Mutating a minibinder against a bean lipid transfer family protein

The target was the bifunctional inhibitor/plant lipid transfer protein/seed storage helical domain-containing protein from Phaseolus vulgaris.

Target sequence: MVWPTRLSEGQMPASCDEYNPLFSPCVPYLVNPDFGIPSPRCCAGAAQVFGKANNPAAIQKLCTCLVVTMPSLSFKPQKLTQLSAACKIKLLFPIDKCIKA

Starting binder sequence: VALLSIRTYRDLLRLLRRVLRRLRRELRREDSPETRQAIRIVRRAIRKVRRREVDLERVRRKIERFLRLFPGSPEYMDMAIAAIIAAD

Computed backbone of the complex, before any changes:
């Protein structure tokens, strides 16, 4: 019965407000190692998310969202690094370092 | 869709079979690698649930977290749930 975090009712973290709606099509790819192909909608959303992360403050906001979100659903960290390559998106920051902090 | 309480393996199967029917209809309208991949994942999830090879409570908690973290994604809800089950 007790919720894991705090119970302002398990709303999406504020740092994720602009990211998680765009990333939602990628959840099947990110959560399952056997999902080998990100969908076209996943790639479109990922391009928008990574495009928003174009300055130090935006990058930190995205990293904060990923640190909260990744363990909650057991996302595979390597799938995140593979996502940019699979969608042909140029990343300008080391996303793998971001989620390992 | 997955706003209903999922309490039993039978509840999981009912959801997964509904998803499989929708994906098969989609495949008939337009054959795509993405739809074929989705069907394979859902069929794997069904097999695991029938064999009790997933932890029901762990899966239910992940589904609840997914719904909380992605509240505005009904069109991908079913597929994400199937992927969570298949990965368990």
């Amino acid at each position: 019965m007790v919720w894991p975090t705090r119970l302002s009712e398990g709303q999406m973290p504020a740092s994720c407000d602009e990211y998680n709606p765009l990333f939602s099509p990628c959840v099947p790819y990110l959560v399952n190692p056997d999902f080998g192909i990100p969908s076209p909608r996943c790639c479109a959303g990922a391009a928008q998310v990574f495009g928003k992360a174009n300055n130090p403050a935006a990058i930190q906001k995205l990293c904060t969202c990923l640190v909260v979100t990744m363990p909650s659903l057991s996302f595979k960290p390597q799938k995140l690094t593979q996502l940019s390559a699979a969608c042909k998106i140029k990343l300008l920051f080391p996303i793998d370092k971001c989620i390992k902090a | 869709v997955a706003l209903l309480s999922i309490r039993t393996y039978r509840d999981l199967l009912r959801l997964l079979r509904r998803v499989l029917r929708r994906l098969r209809r989609e495949l008939r309208r337009e054959d795509s690698p993405e739809t074929r991949q989705a069907i394979r994942i859902v069929r794997r999830a069904i097999r695991k649930v029938r064999r009790r090879e997933v932890d029901l409570e762990r899966v239910r908690r992940k589904i609840e977290r997914f719904l909380r973290l992605f509240p505005g994604s009904p069109e991908y809800m079913d597929m994400a749930i199937a992927a969570i089950i298949a990965a368990d």

All structures and binding effects here are model predictions, so experiments might show something different.

Round 1. The binder mutation Arg65Asn was predicted to be affinity-neutral. In helix 3, both arginine and asparagine lay against target Ser72 and hydrogen-bonded to its backbone, suggesting that this contact needed neither length nor positive charge. The starting design remained the current lead.

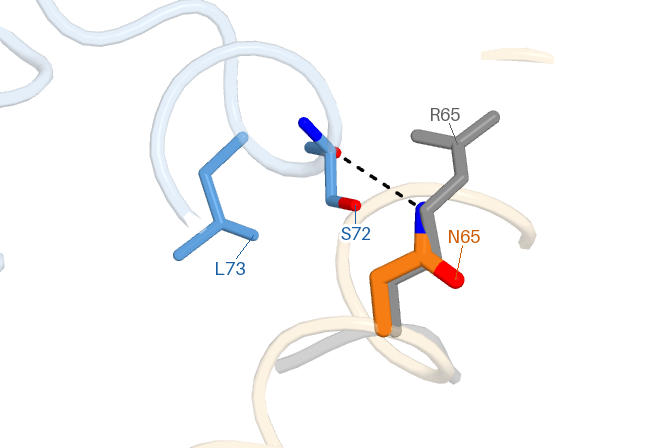
Arg65Asn beside target Ser72 and Leu73, with the old side chain in gray, the new one in orange and target residues in blue. Dashes in these pictures mark polar contacts in a single prediction; the text goes by what most predictions agree on, which may be fewer bonds.

Round 2. With Ile63Val+Gly72Ala+Met79Leu in place, the binder was predicted to underperform the current lead. Binder positions 63 and 72 had no consistent target contact before or after, and in helix 4 leucine met target Pro28 and Phe35 as methionine had. The contacts did not explain the loss, and the set was dropped.

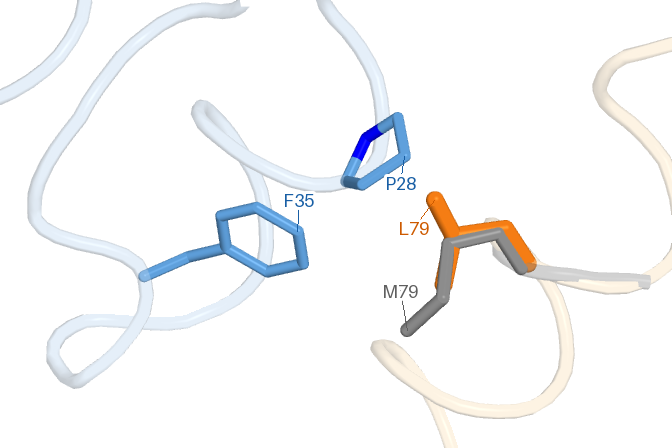
Met79Leu with target Pro28 and Phe35.

Round 3. Ala80Leu sharply reduced predicted binding and was discarded. This helix 4 position still sat against target Val27 and Pro28, but the surrounding contacts shifted. Although some new ones formed, binder Tyr76, Met79 and Ile84 lost their packing against target Arg41, Pro28 and Val31, respectively. Leucine was probably too bulky for a spot where alanine let the helix lie close.

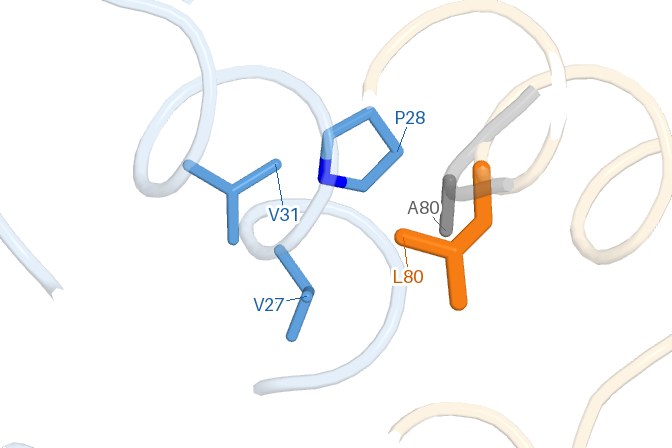
Ala80Leu with target Val27, Pro28 and Val31.

Round 4. Arg44Lys+Lys62Glu+Met79Phe was modelled as a strongly affinity-reducing change and was not kept. Beforehand, binder Arg44 had formed a salt bridge with target Asp34, binder Lys62 had grazed target Leu73 and Ser74, and binder Met79 had rested on target Pro28 and Phe35. The variant could not be placed reliably on the target, so there were no new contacts to interpret and no single mutation to blame.

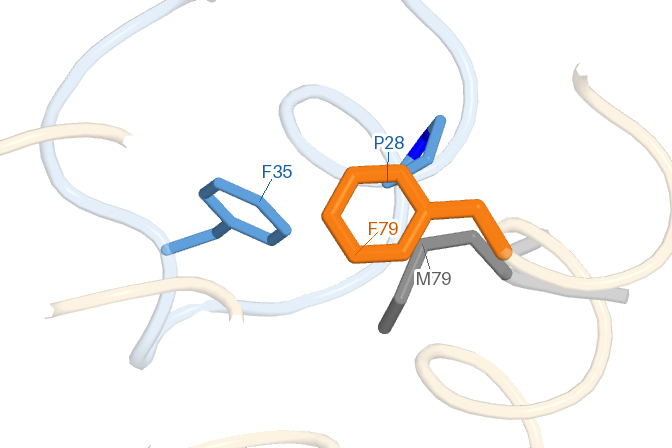
Met79Phe with target Pro28 and Phe35.

Round 5. Carrying Ile84Val, the binder was expected to fall far short of the current lead, so isoleucine stayed. Both side chains reached from helix 4 to target Val31. Isoleucine's extra carbon may have filled this hydrophobic contact better, but the contacts alone did not account for so large a drop.

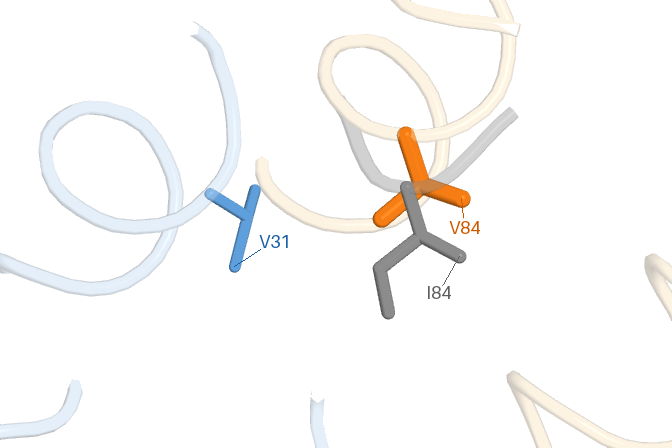
Ile84Val with target Val31.

Round 6. In this binder, Pro33Arg+Ala86Glu reduced computed binding, and the pair was rejected. In helix 2, arginine made fuller contact with target Ile37 than proline had. In helix 4, glutamate turned a marginal contact with target Asn32 into a hydrogen bond, but also brought its negative charge near target Asp34. That repulsion may have outweighed the gains, though neither mutation was tested alone.

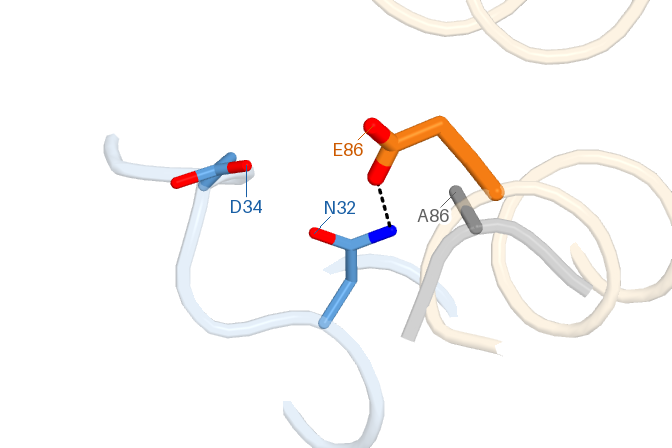
Ala86Glu with target Asn32 and Asp34.

Round 7. Gln37Tyr+Arg68Tyr was predicted to be affinity-reducing and was set aside. Binder Gln37 in helix 2 had hydrogen-bonded to the backbone of target Gly36 and Ile37, whereas tyrosine lay along that loop without those bonds. In helix 3, replacing binder Arg68 removed a contact with target Gln11. Packing on target Asp34 and Phe35 also thinned elsewhere, so a poorer fit to this loop plausibly contributed.

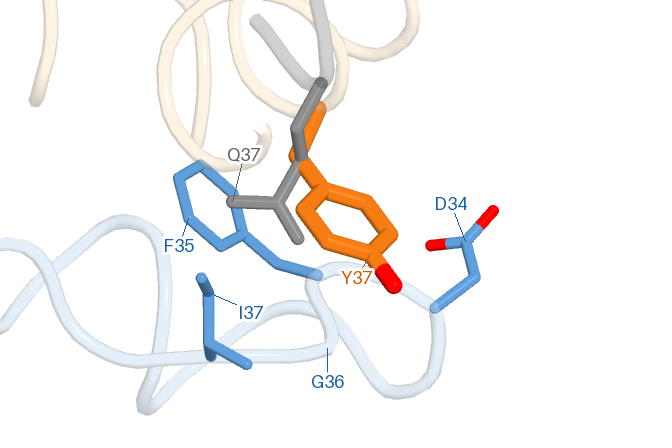
Gln37Tyr with target Asp34, Phe35, Gly36 and Ile37.

Round 8. With Arg65Asn+Tyr76Glu+Ala82Ile in place, the binder was predicted to outbind the current lead, and replaced it. In helix 4, Tyr76 had touched target Pro25 and hydrogen-bonded to target Arg41, while glutamate formed a salt bridge with that arginine. Binder position 65 kept its bond to target Ser72, and binder position 82 stayed off the interface. Since Arg65Asn alone had been neutral, the charge pairing was a plausible cause, but it was not separated from Ala82Ile.

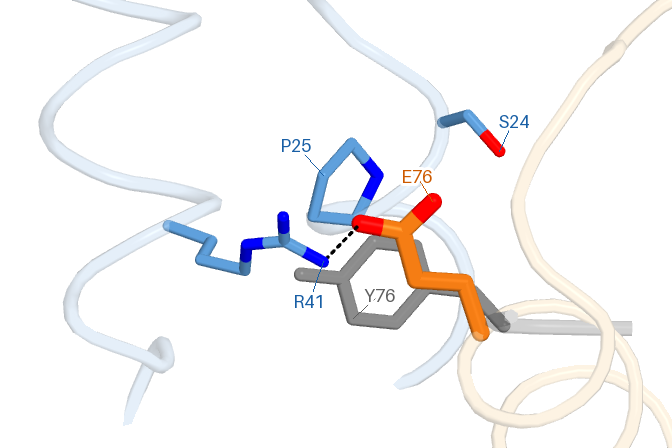
Tyr76Glu with target Ser24, Pro25 and Arg41.

Round 9. Gly72Ala+Met79Leu boosted modelled binding, and both mutations were carried forward. Binder loop position 72 only brushed target Ser24 either way, while binder position 79 shifted its packing from target Phe35 to Pro28. Alanine may have stiffened the loop, or leucine may have seated helix 4 better. The same pair had been part of the losing set in round 2, so either Ile63Val had hurt there or the benefit depended on the round 8 mutations.

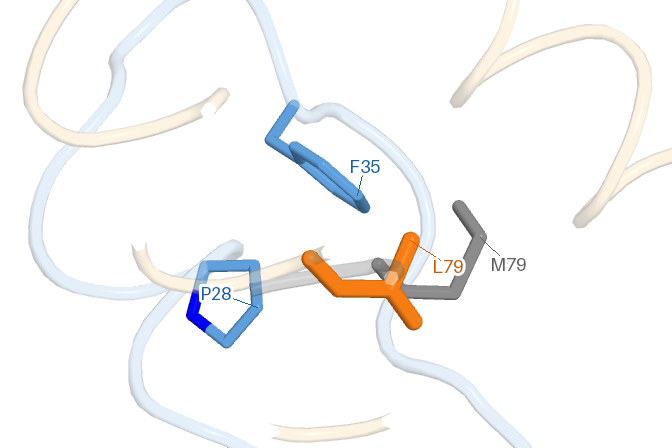
Met79Leu with target Pro28 and Phe35.

Round 10. Ala72Leu was computed to be a strongly affinity-reducing change, so alanine stayed. The larger loop residue pressed more fully against target Ser24, yet binder Asn65 lost its hydrogen bond to the backbone of target Ser72. The added bulk may have nudged the binder out of position.

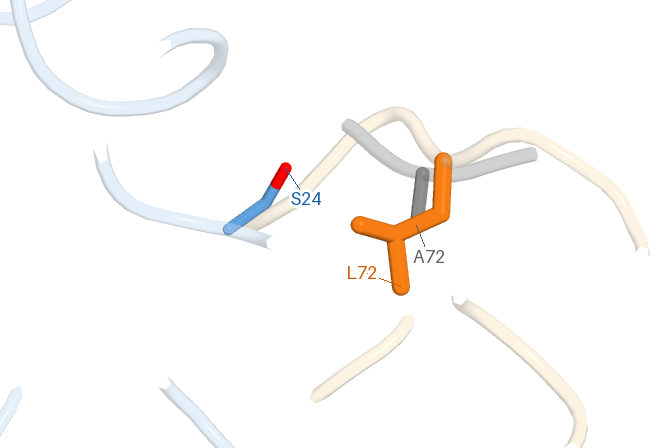
Ala72Leu with target Ser24.

Round 11. With Arg68Asn+Ala87Leu, the binder was predicted to trail the current lead by a wide margin, and the pair was dropped. Binder Arg68 had skimmed target Gly10 and Gln11, and Ala87, near the end of helix 4, had sat against target Asn32. No trustworthy bound arrangement emerged for the variant, leaving crowding by the leucine as only a guess.

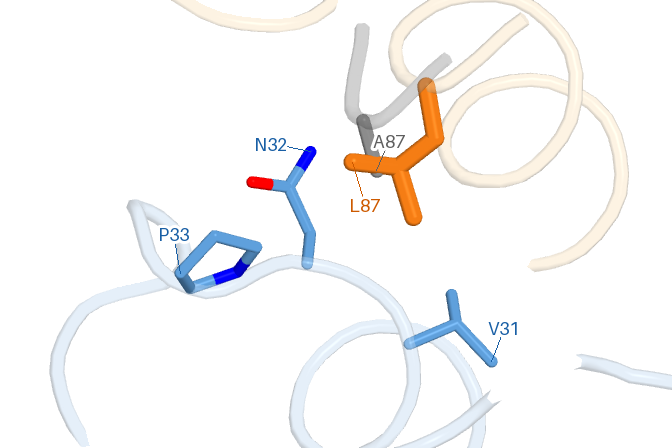
Ala87Leu with target Val31, Asn32 and Pro33.

Round 12. Ala2Asp+Arg68His did not appreciably alter predicted binding and was not adopted. Binder position 2 remained without a stable target contact, and histidine traded arginine's glancing contacts with target Gly10 and Gln11 for an equally faint one with target Arg6. Both binder side chains appeared peripheral.

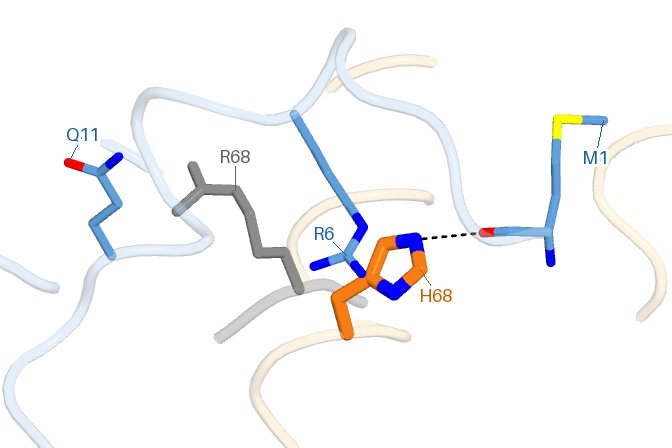
Arg68His with target Met1, Arg6 and Gln11.

Round 13. Ala80Leu, now made on the updated lead, was predicted to be strongly affinity-reducing and was again discarded. Alanine and leucine both contacted target Val27, so the contacts showed no cause. Still, large losses in two backgrounds suggested that this face of helix 4 had little room to spare.

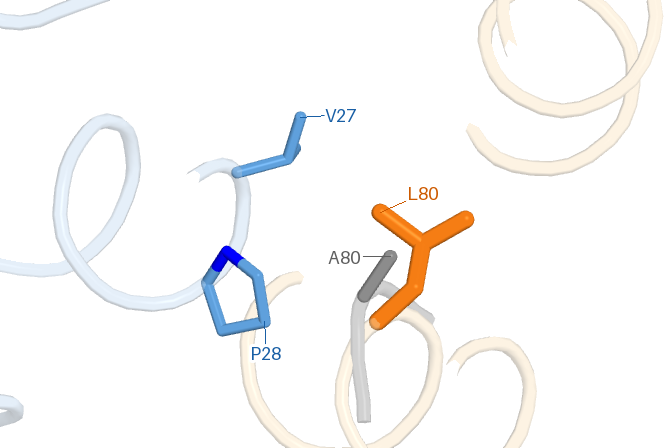
Ala80Leu with target Val27 and Pro28.

Round 14. With Leu15Lys in place, the binder was expected to outbind the current lead, and took over from it. Leucine in helix 1 had made no lasting target contact, whereas lysine lay against target Val2 and Trp3 and hydrogen-bonded to the Val2 backbone. Binder Arg18 and Val19 also reached target Val2, and binder Glu64 met target Leu7, although binder Gln37 let go of target Ile37. A flexible side chain with a polar tip probably helped the target's N-terminal segment settle against the binder.

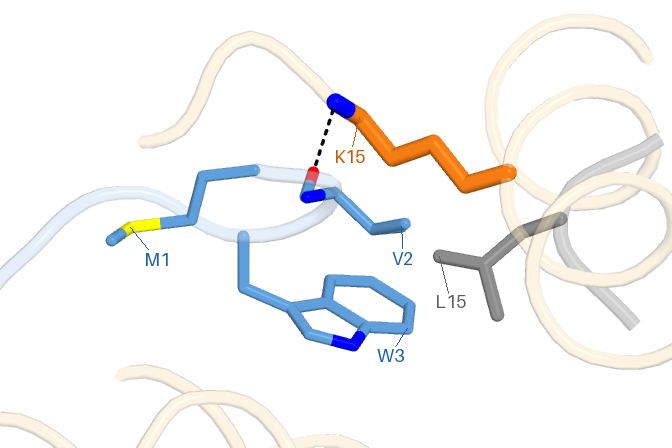
Leu15Lys with target Met1, Val2 and Trp3.

Round 15. In this binder, Pro71Ile+Ala87Glu reduced predicted binding and was rejected. Binder loop position 71 kept its backbone hydrogen bond to target Ser24, but its packing moved from target Pro21 to Arg6. Glutamate retained alanine's contact with target Asn32, reached target Pro33 and formed a salt bridge with target Lys76. Meanwhile, binder Phe70 and Met77 lost target Phe75 and Trp3, respectively. Giving up proline's rigidity and this hydrophobic packing may have cost more than the salt bridge supplied.

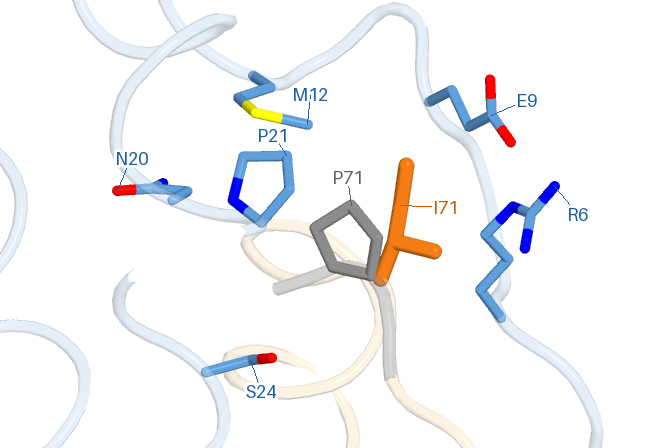
Pro71Ile with target residues including Arg6, Asn20, Pro21 and Ser24.

Round 16. Ser32Thr+Arg44Lys was modelled as affinity-neutral, leaving the current lead unchanged. Binder loop position 32 stayed clear of the target, and lysine in helix 2 preserved the salt bridge to target Asp34. Either positive residue seemed to serve, which made Arg44Lys a less likely cause of the round 4 loss.

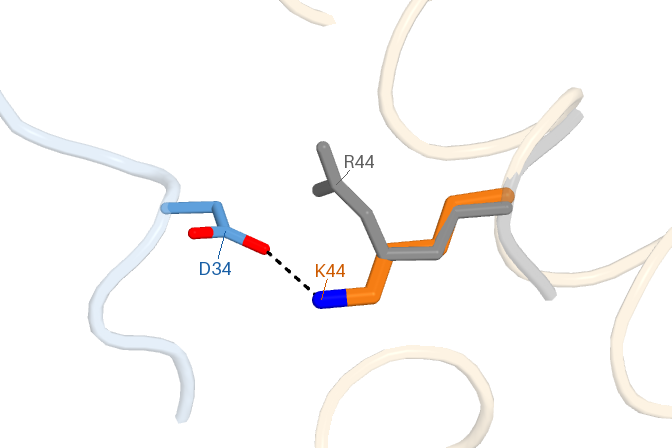
Arg44Lys with target Asp34.

Round 17. With Ala2Ser+Lys15Glu+Asn65Ser, the binder was predicted to match the current lead, which was retained. Binder Ser2 came just within reach of target Pro4. Binder Glu15 lost target Val2 but still lay against Trp3, and binder Ser65 gave up the hydrogen bond to target Ser72. Binder Gln37 regained target Ile37, perhaps in compensation. The round 14 gain therefore seemed not to require a positive charge.

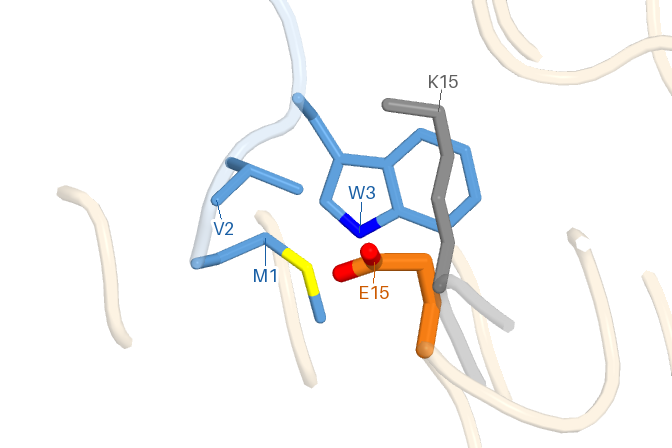
Lys15Glu with target Met1, Val2 and Trp3.

Round 18. Arg44Tyr+Phe66Leu+Glu76Tyr greatly reduced computed binding and was discarded. Tyrosine at binder position 44 lost the salt bridge to target Asp34 and found no replacement. In helix 3, leucine still touched target Val27 and Leu73, though with a smaller side chain than phenylalanine. Binder Glu76 had by now been resting on target Pro25 without its earlier salt bridge, and tyrosine kept that contact while hydrogen-bonding to target Arg41. The broken Asp34 pairing was a reasonable suspect, but the three effects could not be separated.

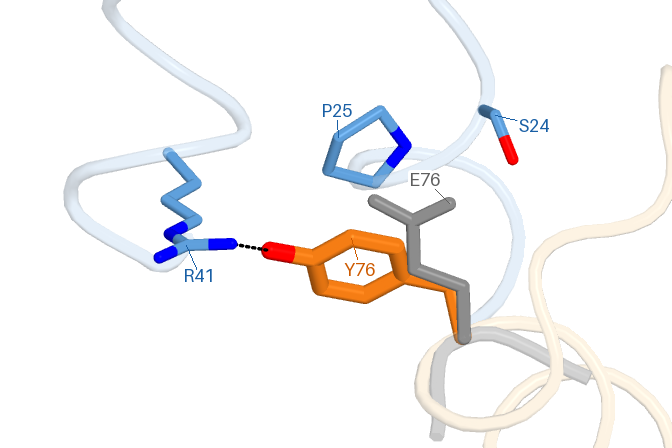
Glu76Tyr with target Ser24, Pro25 and Arg41.

Round 19. Arg7Glu was predicted to be an affinity-neutral change and was not kept. Neither residue at this binder loop position held a target contact. Binder Lys15 lost its hydrogen bond to target Val2, and some packing on target Val2 and Pro4 disappeared, suggesting that those particular contacts contributed little.

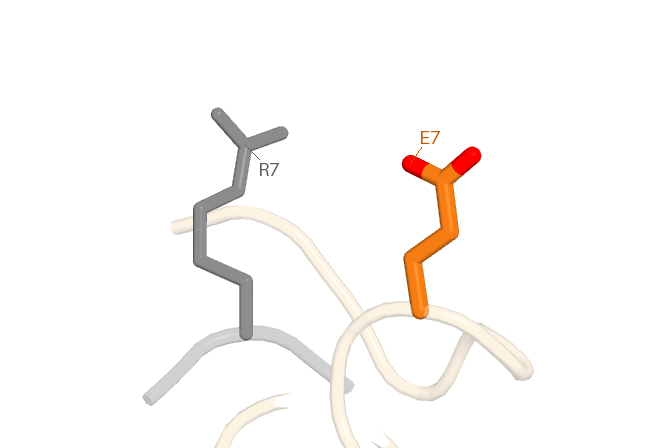
Arg7Glu, with the old binder overlaid on the new pose and no target residue near enough to draw.

The best design overall came from round 14 and carried Leu15Lys+Arg65Asn+Gly72Ala+Tyr76Glu+Met79Leu+Ala82Ile. It was predicted to bind far better than the starting design, with a confidently modelled interface.

Final binder sequence: VALLSIRTYRDLLRKLRRVLRRLRRELRREDSPETRQAIRIVRRAIRKVRRREVDLERVRRKIENFLRLFPASPEEMDLAIIAIIAAD

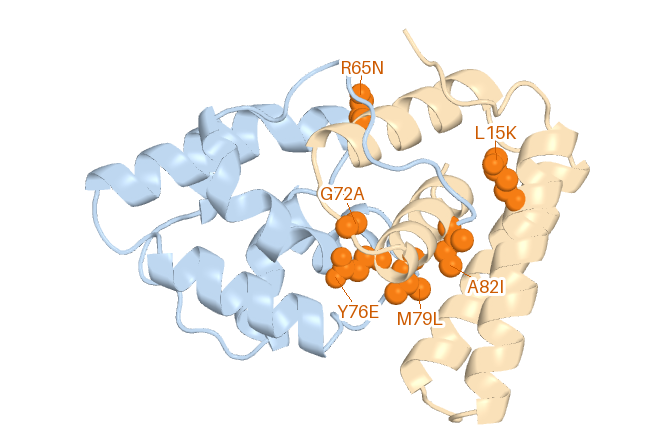
The whole final complex, with the target in pale blue, the binder in pale orange and side chains that differ from the start as orange spheres.

Taken together, the predictions favored a close hydrophobic fit with polar contacts around it. Binder Phe66 and Phe70 covered target Val27 and Leu73, with Phe70 also reaching target Phe23 and Phe75, though neither was mutated alone. The backbone of binder Leu69 and Pro71 hydrogen-bonded to target Asn20 and Ser24. The clearest preferences concerned size on the binder: alanine over leucine at 72 and 80, and, in the starting design, isoleucine over valine at 84.

Around that center, the predictions favored arginine or lysine at binder position 44, facing target Asp34, and a long polar side chain at binder position 15, against target Trp3. Binder Glu76, Leu79 and Ile82 were supported only as parts of combinations, while binder positions 2, 7, 32 and 65 tolerated the changes tried. The binder mutations to avoid were added bulk at 72 or 80 and shortening at 84. With less certainty, because they came in groups, the predictions also disfavored removing the positive charge at 44, placing an acid at 86 near target Asp34, and replacing binder Gln37, Pro71 or Ala87 with larger residues.